# An antibody Fv against a DUF5679 domain-containing protein

The surface covered by this antibody is a patch of strands and adjoining loops on a DUF5679 domain-containing protein. It offers exposed backbone, hydrophobic side chains and several positive charges.

Target sequence: MNEPTPSGPAPTQPSPVMGYCVKCREKRTMKDAKEVTMPGKGGERRAMKGVCEKCGTGMYRILGKK

Starting Fv: VH: QVQLQESGPGLVKPSETLSLTCTVSGGSSDDGAYFVGWIRQPPGKGLEWIGSIFSVGEIYYNPSLKSRVTISVDTSKNQFSLKMNSMTAADTAVYYCARGRLPFIEGIITLGNLQFDYWGQGTLVTVSS VL: QSALTQPPSVSGAPGQRVAISCTGSSANIGAGNYVHWYQQLPRTAPKLLIYGNNKRPSGVPDRFSGSQSGTSASLVITGLQPEDEADYFCQSDDDSDNAEVFGTGTKVTVL

Structure prediction before any mutation:
């Protein structure tokens, strides 16, 4: 008897990281987005680091202070 | 009100390494996103971008120079350094450091469309045998 | 590494209009990247003259204007004055290598 194994809930896919690309002048998906810490006054800041999906320029979405 | 000052030797022998420093003062006390770039100009000729260091920690280089250029920062002294290996007579130029603000729109810092708002006075580097 | 192309020189009499072209490619100006312009007076460092295609920093007279169309940009000086005698450079991003590229430069001579 082969009952199809029900698919569990699809893995939650993280929402794309979106940001306004000044070079494209449009909101774009940030390709290769990952959370990093970056230098800032008053200490390190959290950011999502990626590149514009279209033009490849570096983009940093500021999250908040750690 | 931002001021930049290049310093370093004016004469370099062929095959040796150029080492320059740019000290940035004034205006830089705010918490903005910025960059410092190095640009050179051979006598009587145009401008060539060497590379830029960004306040977010990234460094972009001119691909034609990247194999022999290193840019760095000492944030405690607000000093930016340029090293260029294997100097030749073709590298004789006035070397500028320059600074600008990074575009920051809707919480996004973009590492492009760099406008160089403030320039140092430049320093002539001659490569001579 | 290609530079943006500018005429080597242009000239005009006081009061006249001159235009300086800046021609790029689909990887830079043609990709829609902003064009900035710099004025370099004799024996001085460059100074930002026009940014974002057509915007003037504080202190730059309105006789300087910029525009962009297709793969090219233009700087126009109206009411030409003797102090406008300088070298002028355009600049944009090149998307093929994430580099900054400058134009070849134009010497403006006031007759």

Numbering runs sequentially along each chain, without an antibody numbering scheme. Every structure and outcome here is a model's prediction of the interface, not a laboratory measurement. Each round mutates the working design, the best so far, and is compared with it.

## Heavy CDR2 and CDR3

Round 1 combines heavy Glu58→Asp, Tyr60→Phe, Ile108→Leu and Ile109→Thr, and the predicted summary is a large setback. In the starting design, heavy Glu58 forms a salt bridge with target Lys49, heavy Tyr60 hydrogen-bonds to the backbone of target Gly58, and both isoleucines lie along the target's strands. The mutant has no reliable placement. A shorter acid, a missing hydroxyl or altered hydrophobic contacts could each contribute.

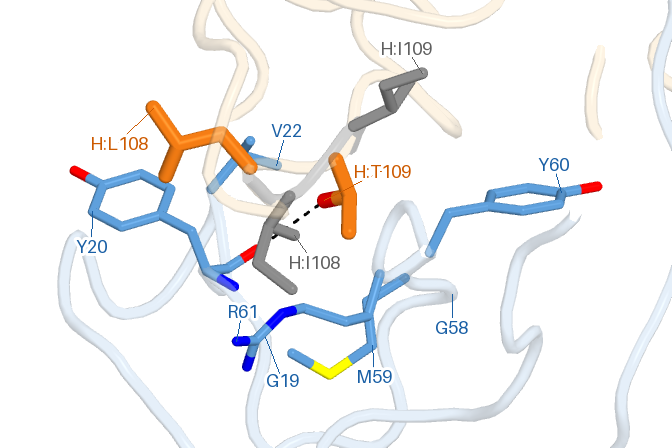
Heavy Ile108→Leu and Ile109→Thr near target Gly19, Met59, Tyr60 and Arg61, with old side chains gray, new ones orange and target residues blue. Each close-up shows one of several predicted models, with close polar atoms joined by dashes; the description keeps to bonds found in a majority of the models.

With heavy Ser28→Glu, Ser55→Asp, Ile109→Leu and Thr110→Arg in round 2, predicted binding comes out far weaker. The serines have little or no contact, whereas heavy Ile109 rests on target Ile62 and heavy Thr110 on target Val22. A long, charged arginine may suit that hydrophobic spot poorly, but the mutant's pose is too uncertain to tell.

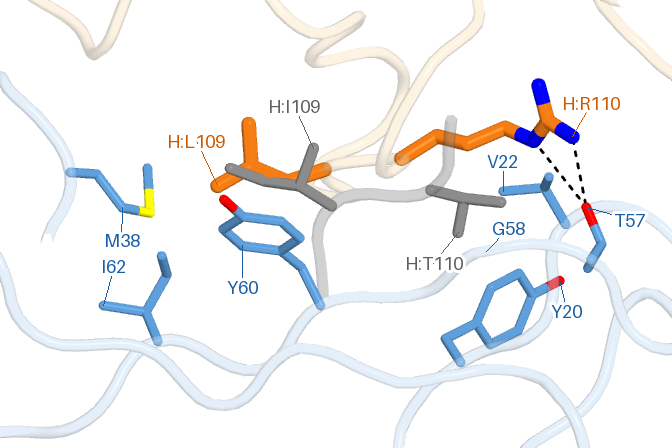
Heavy Ile109→Leu and Thr110→Arg near target Val22, Tyr60 and Ile62.

Round 3 puts heavy Asp31→Ile, Pro103→Ile and Gly112→Leu with light Tyr34→Phe, a probable severe impairment of binding. Heavy Pro103 normally meets target Val22 and light Tyr34 meets target Arg25, while the other two only graze the target. No convincing complex emerges. Removing proline may loosen the loop, though that effect is not isolated.

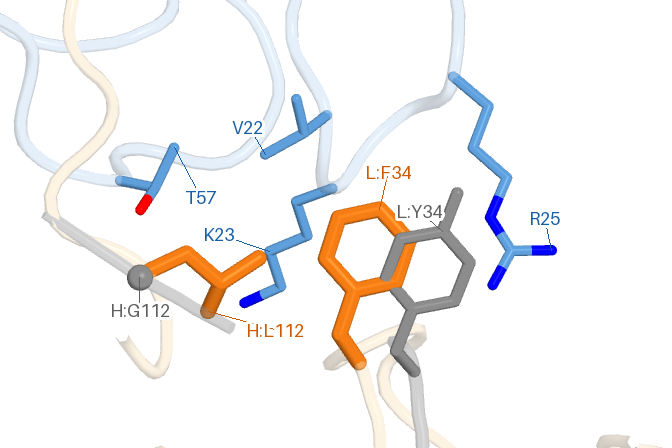
Light Tyr34→Phe and heavy Gly112→Leu near target Val22, Lys23, Arg25 and Thr57.

## The CDR1 loops

If light Gly32→Gln goes ahead, as in round 4, the working design is expected to be roughly matched as a binder. Both residues hydrogen-bond to target Arg25 through their backbone, and the glutamine side chain adds no contact. The glycine stays.

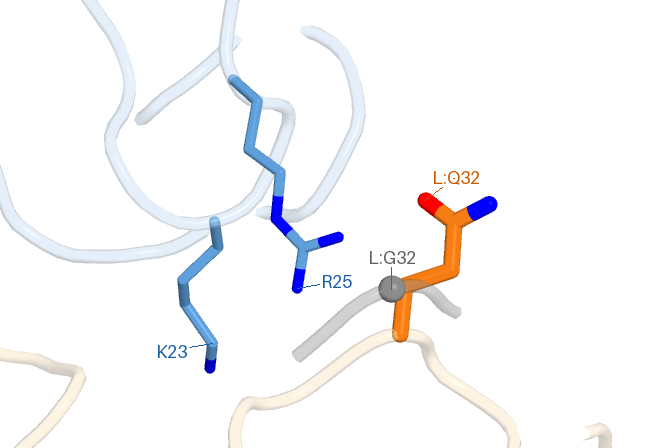
Light Gly32→Gln beside target Lys23 and Arg25.

Once heavy Ala33→Pro is made in round 5, the predicted interaction is strengthened. Neither residue holds a steady contact with the target. Elsewhere, heavy Asn113 settles against target Lys23, and heavy Glu106 loses its salt bridge with target Lys27. That exchange does not clearly explain the gain; proline may help by restricting the loop's shape. The mutation enters the working design.

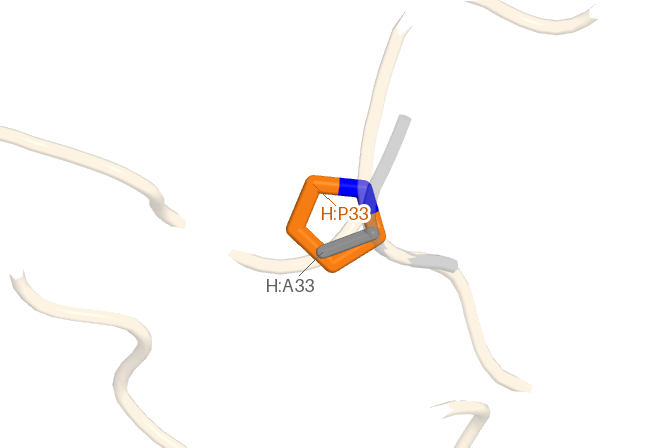
Heavy Ala33→Pro, with no target residue near enough to draw.

## Heavy CDR2 and the start of CDR3

For round 6, heavy Glu58→Trp with Pro103→Ile, the computed summary is a large setback. Besides pairing with target Lys49, heavy Glu58 hydrogen-bonds to and leans on target Tyr60. Tryptophan is bulkier and cannot form the salt bridge. The proline beside target Val22 also goes, and without a dependable pose neither mutation can be singled out.

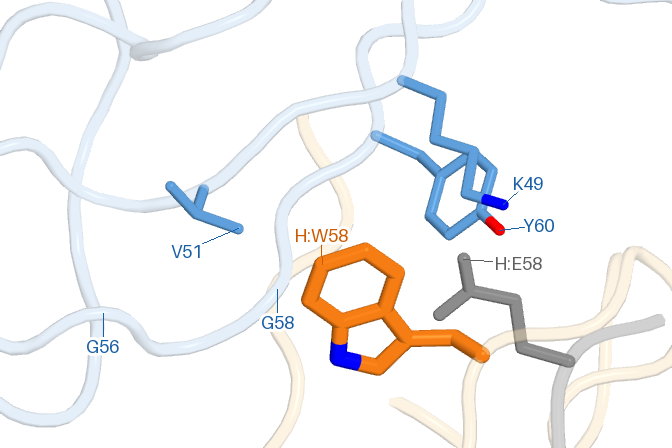
Heavy Glu58→Trp near target Lys49, Gly58 and Tyr60.

With heavy Tyr60→Asn and Gly107→Phe in round 7, modelled binding comes out much weaker. Heavy Phe107 keeps the backbone hydrogen bond to target Ile62 but adds nothing. Heavy Asn60, probably too short, loses the bond to target Gly58. Contacts also vanish between heavy Glu58 and target Tyr60, heavy Asn113 and target Lys23, and light Asn98 and target Gly56, suggesting a wider disturbance.

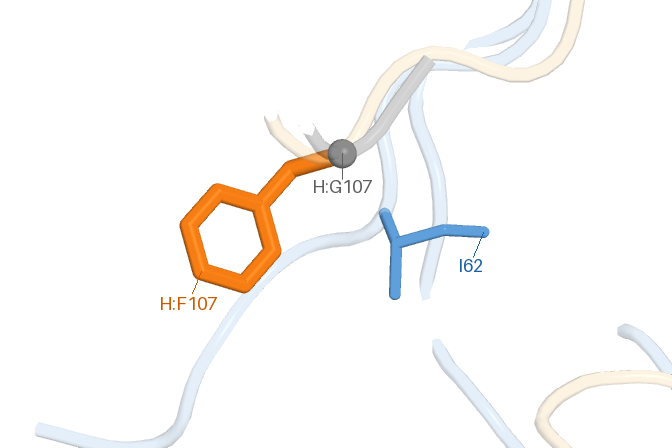
Heavy Gly107→Phe beside target Ile62.

## Around target Val22 and Lys23

Round 8 tests heavy Gly112→Tyr alone, a probable major impairment on this target. Glycine only brushes target Lys23 and Thr57, while tyrosine lies against Lys23, which also gains a hydrogen bond from light Asn33. However, heavy Asn113 and light Asp93 lose their packing against that lysine, and light Gly32 loses its bond to target Arg25. In these surroundings, the ring seems to displace its neighbours.

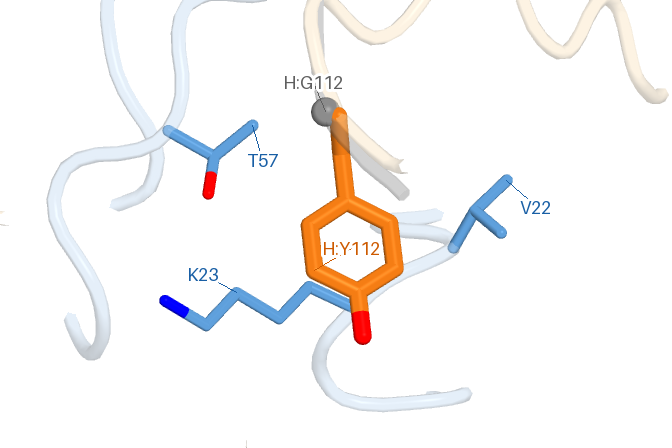
Heavy Gly112→Tyr near target Val22, Lys23 and Thr57.

If heavy Ile108→Thr and Gly112→Tyr go ahead with light Ala31→Gly and Tyr34→Asp, as in round 9, the working design is predicted to be outperformed. Heavy Thr108 keeps isoleucine's contacts with target Gly19 and Met59, gives up Arg61, and adds a hydrogen bond to the backbone of target Tyr20. Heavy Tyr112 now covers target Val22 as well as Lys23. Light Gly31 gains a backbone bond to that lysine, while light Asp34 abandons target Arg25.

Nearby, heavy Thr110 gains bonds to the backbone of target Tyr20 and Val22, although heavy Leu111 and Asn113 lose contacts. Since heavy Tyr112 fares badly alone, its value appears to depend on its neighbours; perhaps the smaller light-chain residues make room. All four mutations are carried forward.

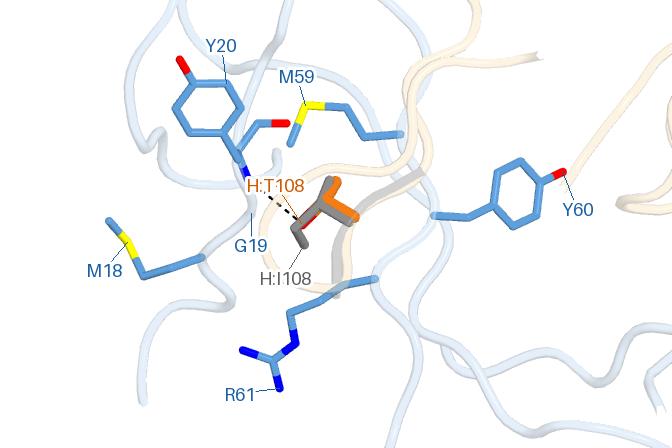
Heavy Ile108→Thr near target Gly19, Tyr20, Met59 and Arg61.

Once heavy Thr110→Asn and light Gly32→Arg are made in round 10, the modelled interaction is strengthened. Asparagine retains threonine's bonds to the backbone of target Tyr20 and Val22, and its contact with the valine. Light Arg32 lies against target Lys23, which glycine now only skims. Both side chains are positive, so any benefit there presumably comes from arginine's hydrocarbon stem. The credit cannot be divided, and both mutations are kept.

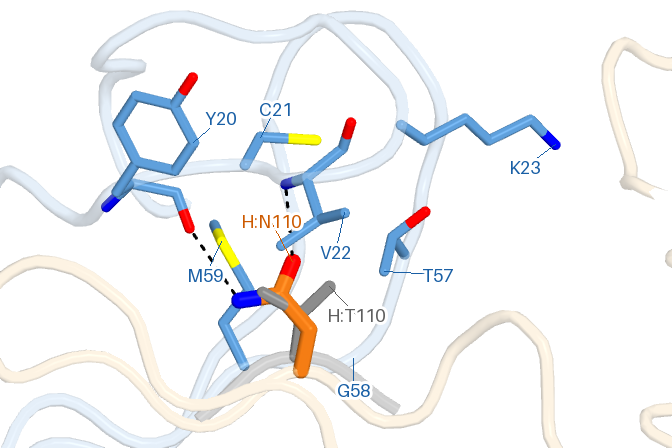
Heavy Thr110→Asn near target Tyr20, Cys21 and Val22.

## Heavy CDR3 along the target's strands

The predicted summary for round 11, heavy Ile109→Met, is a large setback. In the working design, isoleucine nestles among target Met38, Tyr60 and Ile62. Methionine keeps the backbone bond to target Tyr60 but loses all of that side-chain packing. Heavy Asp30 also loses a salt bridge with target Lys41, and heavy Glu58 its packing on target Tyr60. Hydrophobicity alone seems insufficient: the site apparently prefers isoleucine's compact, branched shape.

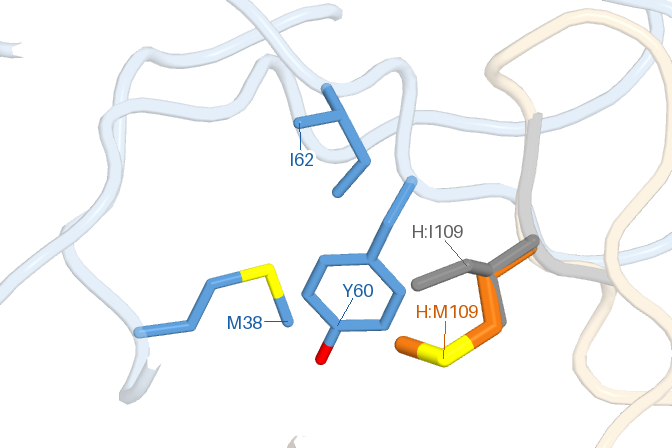
Heavy Ile109→Met among target Met38, Tyr60 and Ile62.

With heavy Gly107→Pro, Asn110→Val, Leu111→Met and Tyr112→Gln in round 12, computed binding comes out far weaker. The original residues bond to the backbone of target Ile62, Tyr20, Val22 and Gly58, and cover target Lys23. Proline constrains the backbone and valine has no polar side chain, so either could upset this network. The model cannot place the mutant with any certainty.

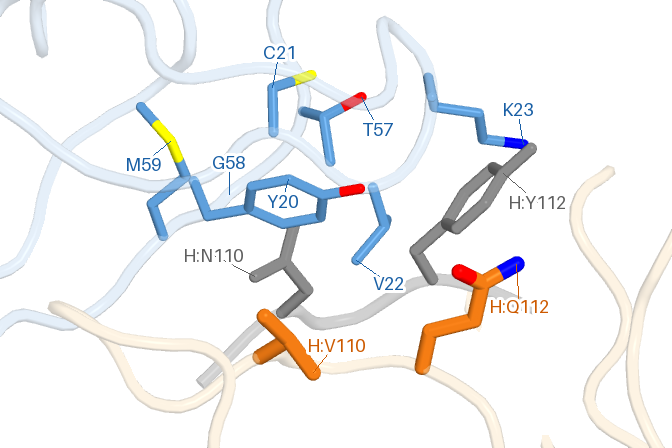
Heavy Asn110→Val and Tyr112→Gln near target Tyr20, Val22 and Lys23.

Round 13 makes heavy Asn110→Gly, a probable impairment of binding. Both hydrogen bonds to the backbone of target Tyr20 and Val22 disappear, leaving only glancing contact with target Val22 and Gly58. Heavy Ile109 also slips off target Tyr60. This single mutation suggests that a small polar side chain here anchors the loop and steadies its neighbour.

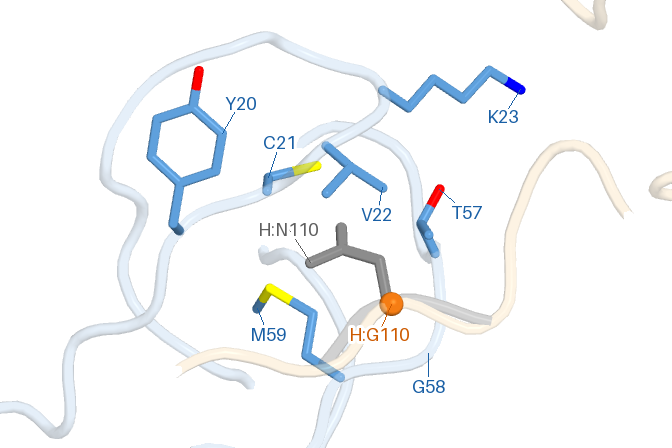
Heavy Asn110→Gly near target Tyr20, Val22 and Gly58.

If heavy Asn110→Thr and Tyr112→Asn go ahead with light Gly31→Ala and Arg32→Gly, as in round 14, the working design is expected to remain the better binder. Heavy Thr110 bonds to target Tyr20 but no longer to Val22. Heavy Asn112 touches target Thr57 instead of Val22 and Lys23, and light Gly32 has no lasting contact. Light Ala31 keeps the backbone bond to target Lys23, so that bond does not require glycine. Reduced coverage of the valine and lysine plausibly explains the decline.

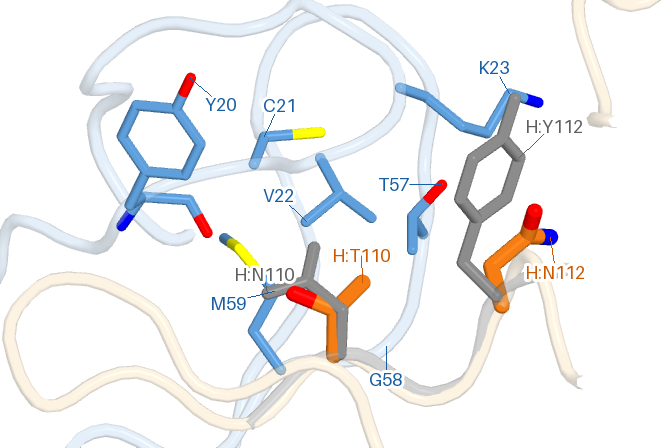
Heavy Asn110→Thr and Tyr112→Asn near target Tyr20, Val22, Lys23 and Thr57.

Once heavy Gly107→Ile, Ile109→Leu and Tyr112→Trp are made with light Asp95→Trp in round 15, the predicted interaction is severely undermined. Tryptophan cannot replace the salt bridge from light Asp95 to target Lys23, and the heavy mutations alter residues facing target Val22, Tyr60 and Ile62. No trustworthy pose remains to show which matters most.

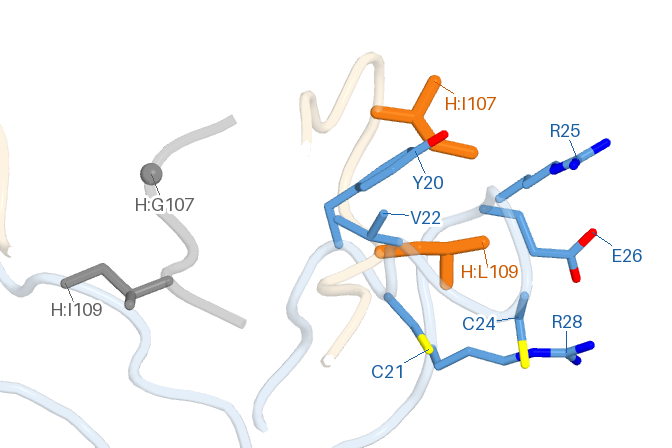
Heavy Ile109→Leu and Gly107→Ile, with the variant laid onto the earlier design's pose, and target Tyr20, Val22 and Arg25 among the residues drawn.

For heavy Leu111→Phe in round 16, the modelled summary is a neutral change. Phenylalanine preserves the backbone bond to target Gly58 and the contact with target Tyr60. It adds packing against that glycine, while heavy Pro103 leaves target Val22, and the two changes may cancel. Leucine is retained.

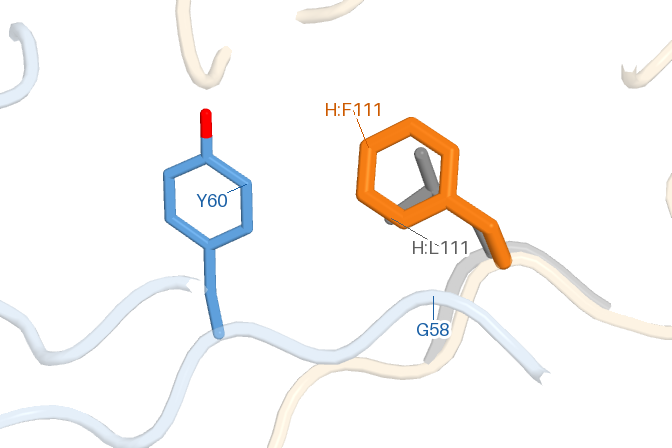
Heavy Leu111→Phe beside target Gly58 and Tyr60.

With heavy Glu58→Trp, Glu106→Met and Ile109→Leu plus light Arg32→Trp in round 17, predicted binding comes out much weaker. The mutations remove the acid paired with target Lys49 and change the residues resting on target Tyr20, Ile62 and Lys23. The resulting pose is unreliable. Every variant with heavy Trp58 or Leu109 fares badly, but neither is tested alone.

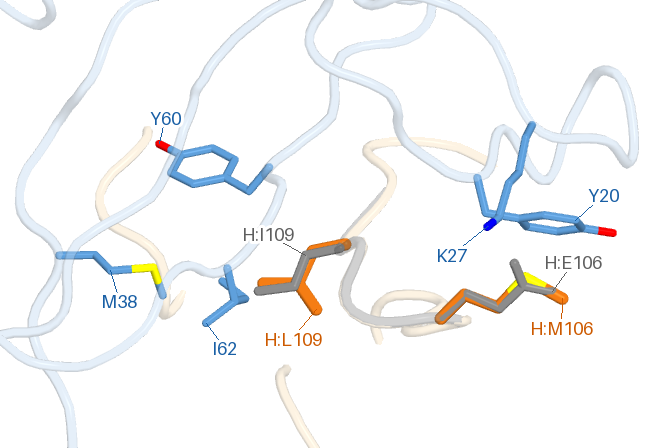
Heavy Ile109→Leu and Glu106→Met near target Tyr20, Lys27, Met38, Tyr60 and Ile62.

## What the target surface asks for

The best design overall comes from round 10, with a confidently modelled interface and predicted binding far better than the start. It carries heavy Ala33→Pro, Ile108→Thr, Thr110→Asn and Gly112→Tyr, and light Ala31→Gly, Gly32→Arg and Tyr34→Asp.

Final Fv: VH: QVQLQESGPGLVKPSETLSLTCTVSGGSSDDGPYFVGWIRQPPGKGLEWIGSIFSVGEIYYNPSLKSRVTISVDTSKNQFSLKMNSMTAADTAVYYCARGRLPFIEGTINLYNLQFDYWGQGTLVTVSS VL: QSALTQPPSVSGAPGQRVAISCTGSSANIGGRNDVHWYQQLPRTAPKLLIYGNNKRPSGVPDRFSGSQSGTSASLVITGLQPEDEADYFCQSDDDSDNAEVFGTGTKVTVL

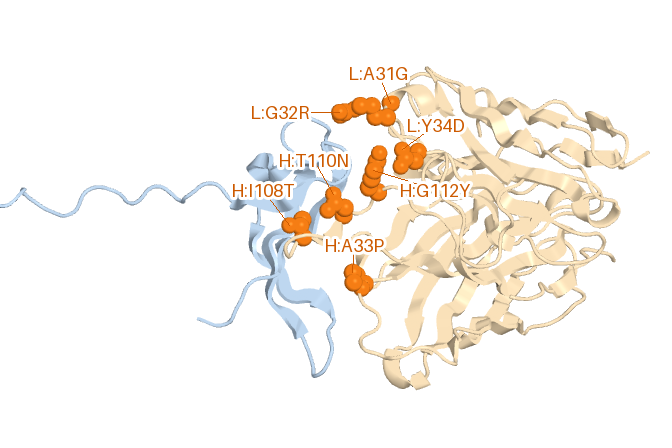
The whole final complex, with the target pale blue, the binder pale orange and side chains that differ from the start as orange spheres.

The predictions favor a heavy CDR3 that pairs its backbone with target Gly58, Tyr60 and Ile62 through heavy positions 111, 109 and 107. They favor isoleucine at heavy 109, against target Met38, Tyr60 and Ile62, and accept leucine or phenylalanine at heavy 111. Small polar residues at heavy 108 and 110 suit the exposed backbone of target Tyr20 and Val22, and proline at heavy 33 helps, apparently indirectly.

Around this core, the favored design places acids at heavy 30, heavy 58 and light 95, opposite target Lys41, Lys49 and Lys23. It covers that last lysine with heavy Tyr112 and light Arg32.

The clearest things to avoid, by these predictions, are methionine at heavy 109, glycine at heavy 110, and tyrosine at heavy 112 without accompanying changes. Replacing heavy Glu58, Tyr60, Pro103 or Gly107 also looks risky, although that evidence comes only from combined mutations.